# Fitting a nanobody to an acidic face of NirD

How does a small binder hold on to a surface rich in carboxylates? Charged and polar groups give up favorable contacts with water when buried, so they need well-placed partners, while the nonpolar patches between them need a close fit. That is the problem at this site on NirD, the small subunit of nitrite reductase from Actinomycetes, used here as a sequence that may cover only one domain.

Target: MTVLTRETHSTAVETLTWTPVVEEHRLERDVGAAALLKGRHIALYRTWNDRLYASSNVDPDTGASVLSRGIVGESGGVPTIASPLLKAVFNLETGECLTNDELSVETYPVRVVDGIIQVGLDF

Starting nanobody: QVQLVESGGGLVQAGGTLKLSCAASGSTSNIYAMAWYRQAPGKQRELVASINSYGSTYYADSVKGRFTISKDNAENTLYLRMNSLKPEDTAVYYCKAYARRGDYTTQYWGQGTQVTVSS

Co-folded model of the target and the binder:
């Protein structure tokens, strides 16, 4: 019997392309930065304790590419970004909107290699 | 368009175990994350657990250590194994999928499956 389960080992969702974005020292704590990566508007964030996060920069409440200009924060130990426009608050680990479960943003894994922040994309 | 169908709910005694399933069909290639939500009578719907396409998981504090989310990508099926069930876990459980749509994201919800935990 051929092992037919191998599609679970080679799916596109498990393959990441790590895209370099910016030197880590250039991203200030509690500040967002926007980048265009593979045709998508992506926001990067650095928290006060040097954790890095990435999400779509598009505020789903308004359609505007503005989340990087919002307020980086925490709620109950969870890192958050509050939209600068209508104040929707998003969990940066999951992309869930804490104030409206009909809204969400995509989040992306982030790493640092040789001092360069990279974002993992599956597209 | 994505369709989500939950199954596996039912009546169980406190301390028991259930495994919920959510089968996704339709245009599933754009799904980047899936989640379980629940809504108890008179309460707001709340996130229980989520999993993204990279296998990273999140759990609400109220279920950590008791619930396990997983996804079979070949079958496009999301699971929630619920151990050590308590009466406060009684709720309708909803499957949710998050998908890319052009430059935006969109969400799909299942119809829900009832879980009742008797004391």
């Amino acid at each position: 019997m051929t092992v037919l389960t191998r599609e679970t080992h080679s799916t596109a969702v498990e393959t990441l392309t790590w895209t370099p974005v910016v030197e880590e020292h250039r991203l200030e704590r509690d500040v967002g930065a926007a980048a265009l990566l593979k045709g998508r508007h992506i926001a990067l964030y650095r928290t006060w304790n040097d954790r890095l996060y990435a999400s779509s920069n598009v505020d789903p409440d308004t359609g505007a590419s503005v989340l990087s200009r919002g307020i980086v924060g925490e709620s109950g130990g969870v890192p958050t970004i509050a939209s600068p426009l209508l104040k929707a608050v998003f969990n940066l680990e999951t992309g869930e909107c804490l104030t409206n479960d009909e809204l969400s943003v995509e989040t992306y894994p982030v790493r640092v290699v040789d001092g360069i922040i990279q974002v993992g994309l599956d597209f | 368009q994505v369709q989500l169908v939950e199954s596996g709910g039912g009546l169980v005694q406190a301390g028991g175990t259930l495994k919920l399933s959510c089968a996704a069909s339709g245009s599933t290639s754009n799904i980047y994350a899936m989640a379980w939500y629940r809504q108890a009578p008179g309460k707001q719907r709340e996130l229980v657990a989520s999993i993204n396409s990279y296998g990273s998981t999140y759990y609400a504090d109220s279920v950590k250590g008791r619930f396990t989310i997983s996804k079979d990508n070949a079958e496009n099926t999301l699971y929630l194994r619920m151990n050590s069930l308590k009466p406060e876990d009684t709720a309708v459980y909803y499957c949710k999928a998050y998908a890319r749509r052009g430059d935006y994201t969109t969400q799909y919800w299942g119809q829900g499956t009832q879980v009742t935990v008797s004391s």

Structures and binding changes are all computed, not measured, and reflect how a prediction model rates each variant's interface. Each variant is made from and compared with the parent, the best design so far. Numbering is sequential along each chain rather than by an antibody scheme, and substitutions are always in the binder.

## 1. Y54R, G102K and Y104N

In CDR2, Y54 rests against target L16 and P109. In CDR3, G102 grazes target R40 and Y104 lies against target G63. Going by the prediction, would I regret ordering Y54R, G102K and Y104N together?

Probably, as predicted binding gets far worse. The model cannot place the variant reliably. Charge on a nonpolar patch, or a lysine beside target R40, could be responsible, but the effects cannot be separated.

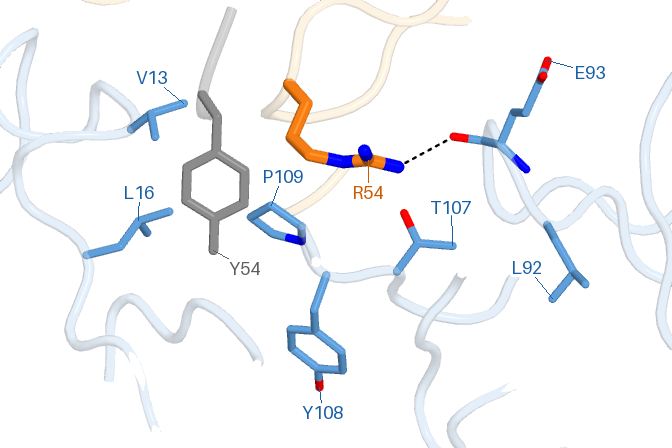
Y54R near target L16, Y108 and P109, with the old side chain gray, the new one orange and target residues blue, as in all close-ups. Here and below, any dashes link polar atoms that lie close in one sampled model; the text follows the consensus of the predictions, so the two can differ.

## 2. T105I

T105 in CDR3 hydrogen-bonds to the backbone of target S104. Is T105I predicted to make the binder stickier?

No, it is predicted to be less sticky, and its position on the target becomes uncertain. Isoleucine keeps threonine's branched shape but lacks its hydroxyl, which may matter in this parent.

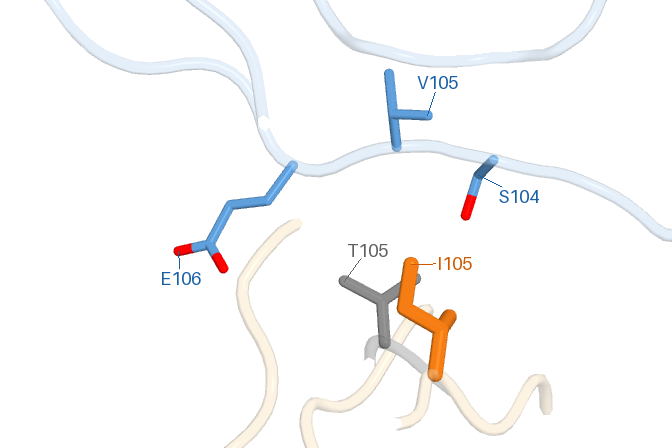
T105I beside target S104, V105 and E106.

## 3. T105Y

The parent still has T105 bonded to the target's S104 backbone. Would T105Y be expected to hurt the binder's grip?

Yes, the modelled grip weakens greatly, with no dependable pose. Tyrosine has a hydroxyl, but at the far end of a bulky ring, probably out of position to replace threonine's.

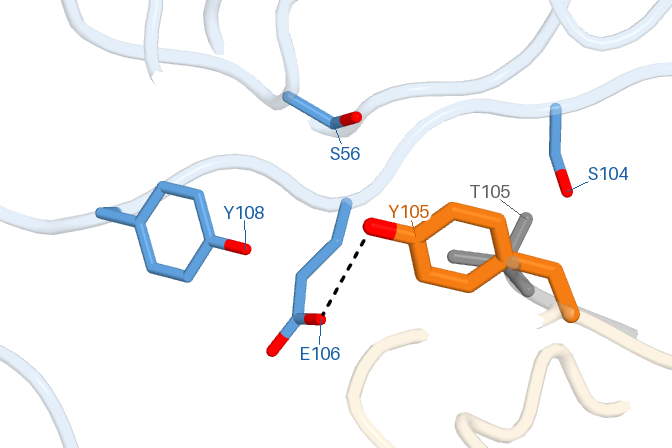
T105Y among target S56, S104, E106 and Y108.

## 4. Y54L, Y58F and Y104E

Y54 covers target L16 and P109, its CDR2 neighbor Y58 meets target T94, and Y104 touches target G63. With Y54L, Y58F and Y104E, is the variant predicted to bind more tightly than the parent?

No, the prediction is for looser binding, in a different pose. L54 has no consistent partner, F58 lies against target E96 and D101, and E104 reaches target R111. The tyrosines may jointly help orient the binder.

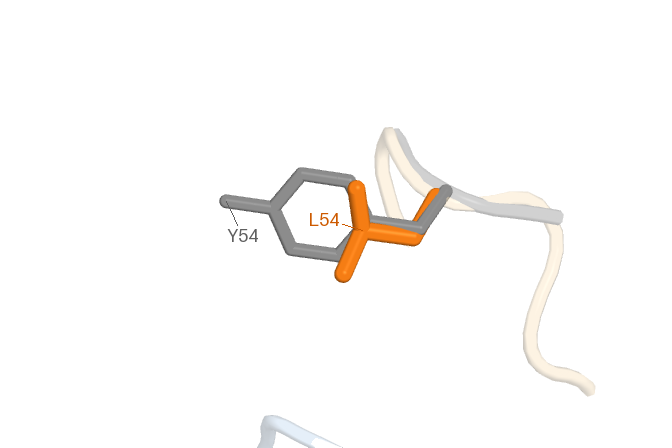
Y54L, with the old binder laid onto the new pose and no target residue near enough to draw.

## 5. Y32N, S50Q and S53Y

Y32 in CDR1 leans on target E106, while S50 and S53 in CDR2 only brush target T94 and D122, respectively. Assume Y32N, S50Q and S53Y are introduced. Is binding predicted to drop?

Yes, it is predicted to drop sharply, and no clear binding mode emerges. Enlarging both serines may crowd the interface, though losing the ring at 32 could also contribute.

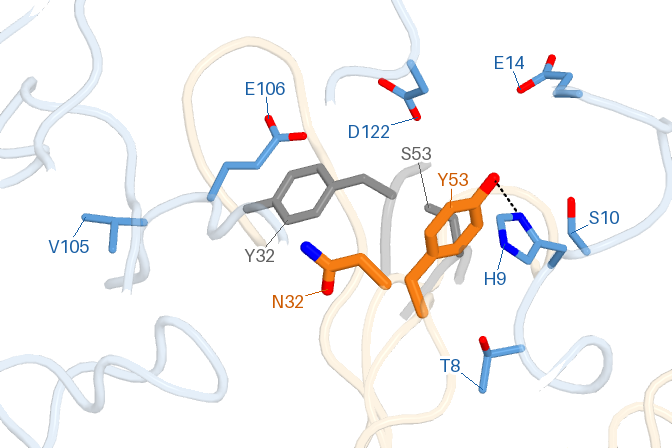
S53Y and Y32N near target S10, V105, E106 and D122.

## 6. Y54F

Y54 sits on the nonpolar target pair L16 and P109. Is the Y54F variant a stronger predicted binder than the parent?

No, it is computed to be far weaker and cannot be placed with confidence. Only a hydroxyl is removed, so the ring alone seems insufficient. The parent shows no hydrogen bond from that hydroxyl, leaving the loss unexplained.

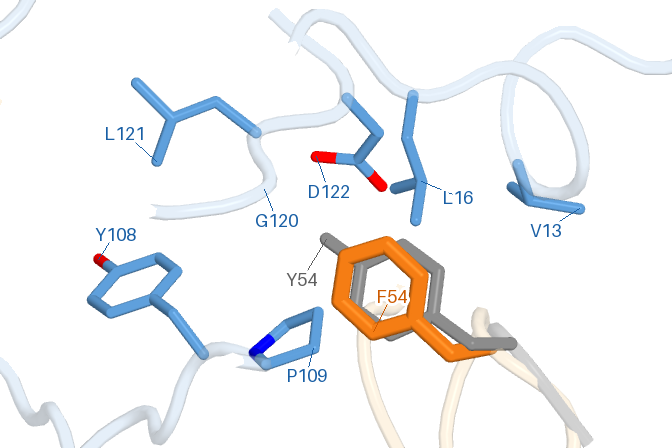
Y54F, laid onto the parent's pose, near target L16, P109 and D122.

## 7. D103W and Q107N

In CDR3, D103 skims target R40 and V58. Q107 lies against target E102 and L103, hydrogen-bonding to the E102 backbone and to target S104. Would the prediction make me regret ordering D103W with Q107N?

No, predicted binding improves, and this variant becomes the parent. W103 remains a marginal contact. N107 keeps the hydrogen bonds without the packing, and framework W109 gains a hydrogen bond to target E102. The shorter amide may let this edge settle better, but neither substitution is tested alone.

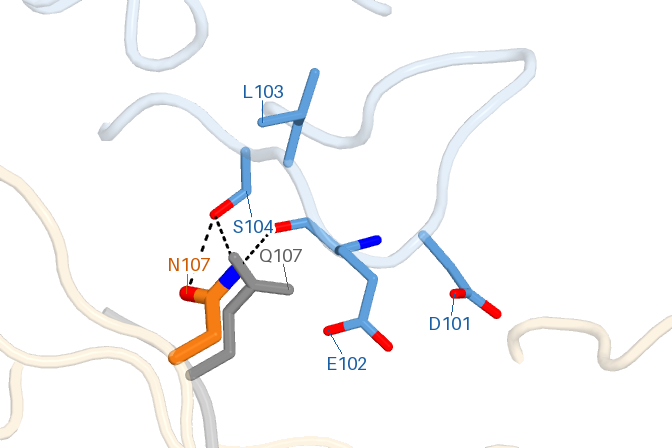
Q107N beside target D101, E102, L103 and S104.

## 8. W103Y and T105H

In the new parent, W103 lightly touches target R40 and V58, and T105 only grazes target S104 and E106. Do W103Y and T105H make the modelled binder stickier?

No, it is modelled as less sticky. The pose shifts: Y103 hydrogen-bonds to target H41 and lies against V58, while H105 meets target V105. Binder Y32 and R100 gain contacts, but Y58 leaves target T94 and the G102 backbone loses its bond to target R40. The new contacts apparently fail to repay those losses.

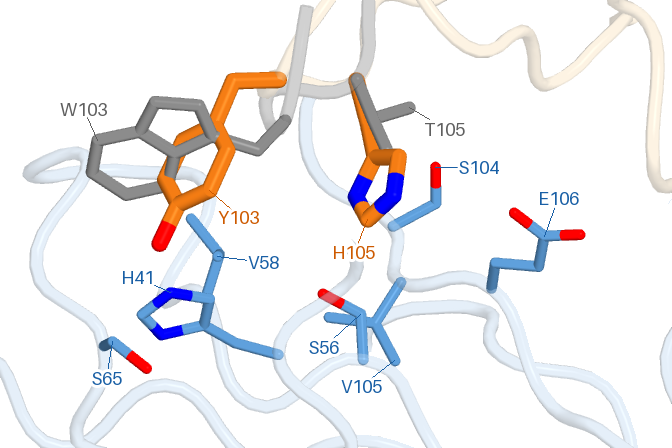
W103Y and T105H near target H41, V58, S104 and V105.

## 9. Y98W and R100A

In CDR3, Y98 hydrogen-bonds to target E96 and rests against it and S104. R100 forms salt bridges with target E106 and D122 and touches F123, though it lies near the like-charged target R40. Would Y98W with R100A hurt the predicted grip?

Yes, predicted binding weakens greatly, leaving no trustworthy pose. Alanine cannot pair with carboxylates, and tryptophan may be too bulky beside target E96. Either could account for the result.

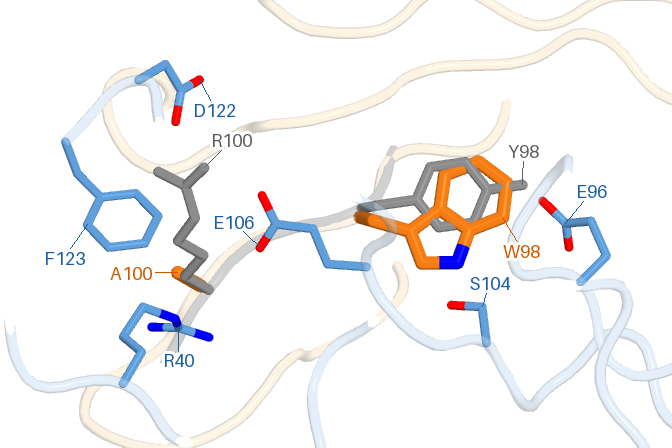
Y98W and R100A, laid onto the parent's pose, near target E96, S104, E106 and D122.

## 10. G55R and T105R

G55 in CDR2 makes glancing contact with target H9 and A12, as T105 does with target S104 and E106. Is the variant with G55R and T105R expected to bind more tightly than the parent?

No, it is expected to bind far less tightly, and its placement is unresolved. Adding positive charge is apparently not enough on this acidic face. Long arginines may not fit where small residues sat.

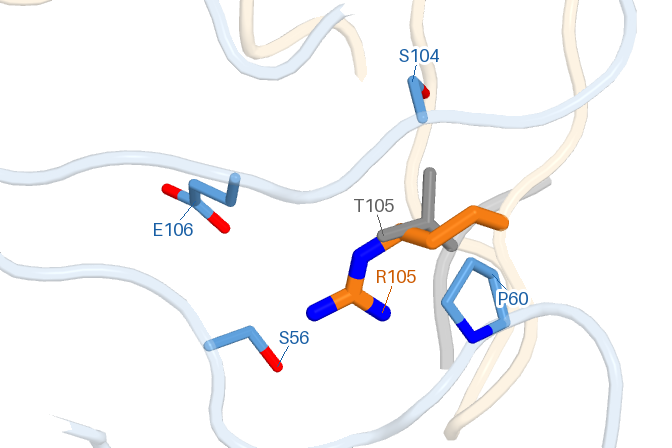
T105R among target S56, P60, S104 and E106.

## 11. Y98Q

Y98 lies against target E96 and S104, with a hydrogen bond to E96. Assume Y98Q is introduced. Is binding predicted to drop?

No, it is predicted to rise, and Y98Q is carried forward. Q98 hydrogen-bonds to both target E96 and S104, while binder Y32 and R100 gain packing against target V105 and E106, respectively. A slim amide that both donates and accepts hydrogen bonds probably suits this polar spot better than a ring.

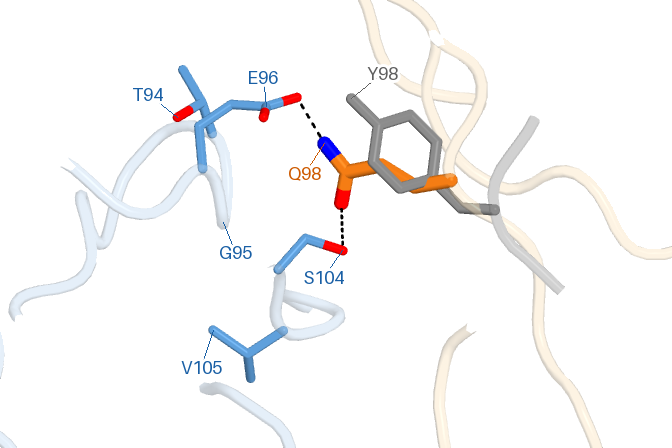
Y98Q beside target T94, E96 and S104.

## 12. R100F and N107H

R100 pairs with target E106 and D122, and N107 hydrogen-bonds to target S104 and the E102 backbone. Is the variant with R100F and N107H a stronger predicted binder than the parent?

No, it is predicted to be much weaker, without a credible pose. Both variants lacking R100 fare badly, suggesting that its charge matters, although each carries a second substitution. Here histidine may also miss the amide's partners.

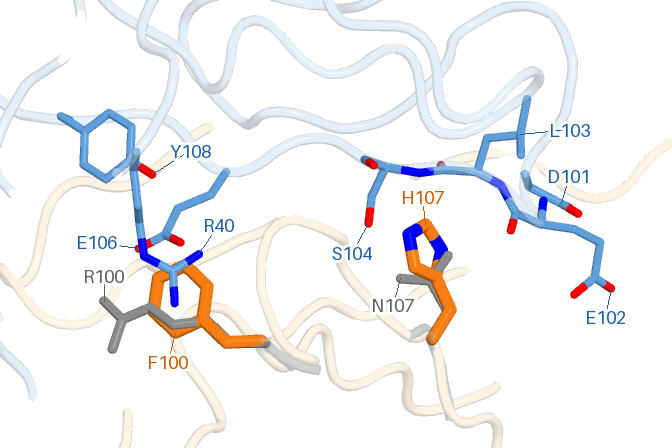
R100F and N107H, laid onto the parent's pose, near target R40, E102, S104 and E106.

## 13. Y32W and Y54D

Y32 now lies along target V105 and E106, hydrogen-bonding to target S104 and the E106 backbone. Y54 rests on target P109. Judging by the model, would I regret ordering Y32W with Y54D?

Probably, since computed binding gets far worse and the model settles on no pose. Aspartate offers little to a proline and brings negative charge to an acidic face. The bulkier W32 may share the blame.

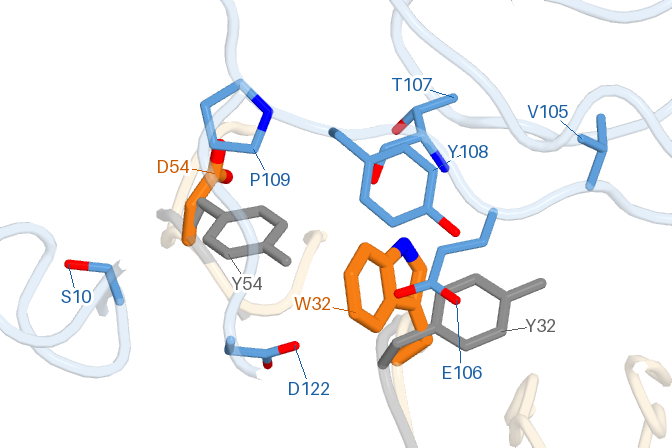
Y32W and Y54D, laid onto the parent's pose, near target V105, E106 and P109.

## 14. I51V, Y58L and Q98R

I51 in CDR2 has no lasting target contact, Y58 covers target V78 and T94, and Q98 bonds to target E96 and S104. Are I51V, Y58L and Q98R predicted to make the binder stickier?

No, it is predicted to be far less sticky. R98 forms a salt bridge with target E96 and bonds to the T94 backbone, L58 meets target E93 and T94, and V51 still has no partner. But the pose shifts. Despite some gains elsewhere, framework Y37 and L47 lose their packing on target D101 and E96, and Y32 leaves target V105. The salt bridge may come at the expense of the wider fit.

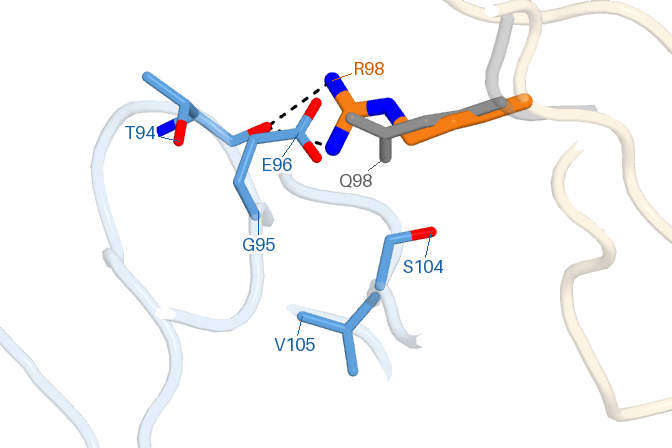
Q98R beside target T94, E96 and S104.

## 15. Y32R

Y32 rests against target V105 and E106 and bonds to target S104 and the E106 backbone. Would Y32R be expected to hurt the binder's grip?

No, the expected grip improves, and this variant becomes the parent. R32 stays against target E106 and forms salt bridges with it and D122, joining binder R100 at those carboxylates. Q98 trades its bond to target S104 for one to the T94 backbone. Charge pairing likely outweighs the lost tyrosine bonds and some lost CDR3 packing.

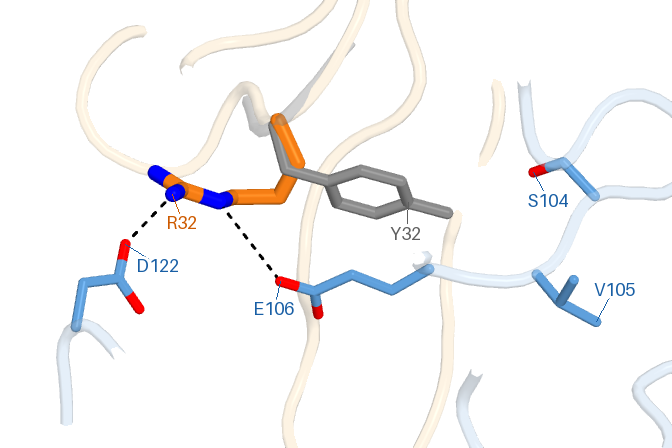
Y32R near target S104, E106 and D122.

## 16. A99V, W103D and T105I

In CDR3, A99 has no regular target contact, W103 lies against target V58, and T105 just brushes target S104, V105 and E106. With A99V, W103D and T105I, is the variant predicted to bind more tightly than the parent?

Yes, tighter binding is predicted, and all three are kept. D103, the original residue, now forms a salt bridge with target R40. I105 fits against target S104 through E106, and binder K96 gains a hydrogen bond to target S104. V99 still has no steady partner.

T105I alone lowered predicted binding in variant 2, where threonine had a backbone hydrogen bond to lose. That bond is absent from this parent, which may explain the difference, though no single substitution can be credited here.

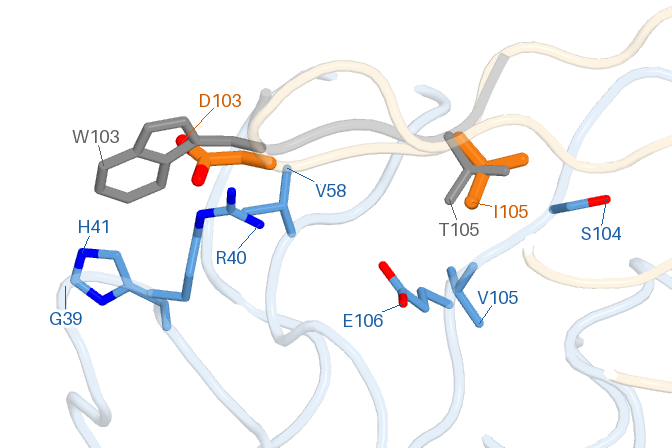
T105I and W103D near target R40, V58, S104, V105 and E106.

## What this target wants from a binder

The best design is variant 16, which differs from the start by Y32R, Y98Q, A99V, T105I and Q107N. Its predicted binding is far better, and its interface is modelled with confidence.

Final nanobody: QVQLVESGGGLVQAGGTLKLSCAASGSTSNIRAMAWYRQAPGKQRELVASINSYGSTYYADSVKGRFTISKDNAENTLYLRMNSLKPEDTAVYYCKAQVRRGDYITNYWGQGTQVTVSS

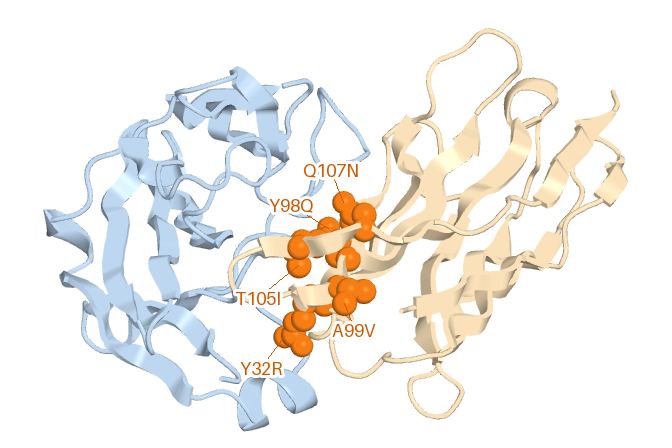
The final complex, with the target pale blue, the binder pale orange and side chains that differ from the start as orange spheres.

The predictions favor charges placed at specific partners: binder R32 and R100 at target E106 and D122, K96 at target E96, framework R45 at target D101 and E102, and D103 at target R40. Along the target's T94 to E106 stretch, they favor the amides Q98 and N107 for hydrogen bonding, with I105 supplying nonpolar contact in the final setting.

Around this polar center, the favored design keeps binder Y54 on target A12, L16 and P109, and Y58 on target V78 and T94. Framework Y37, L47 and W109 cover the region of target E96 and D101.

The predictions argue against replacing Y54, even with phenylalanine. Less directly, they argue against removing R100, putting rings or arginine at binder positions 98 and 105, and adding charge or bulk that displaces the rest of the interface.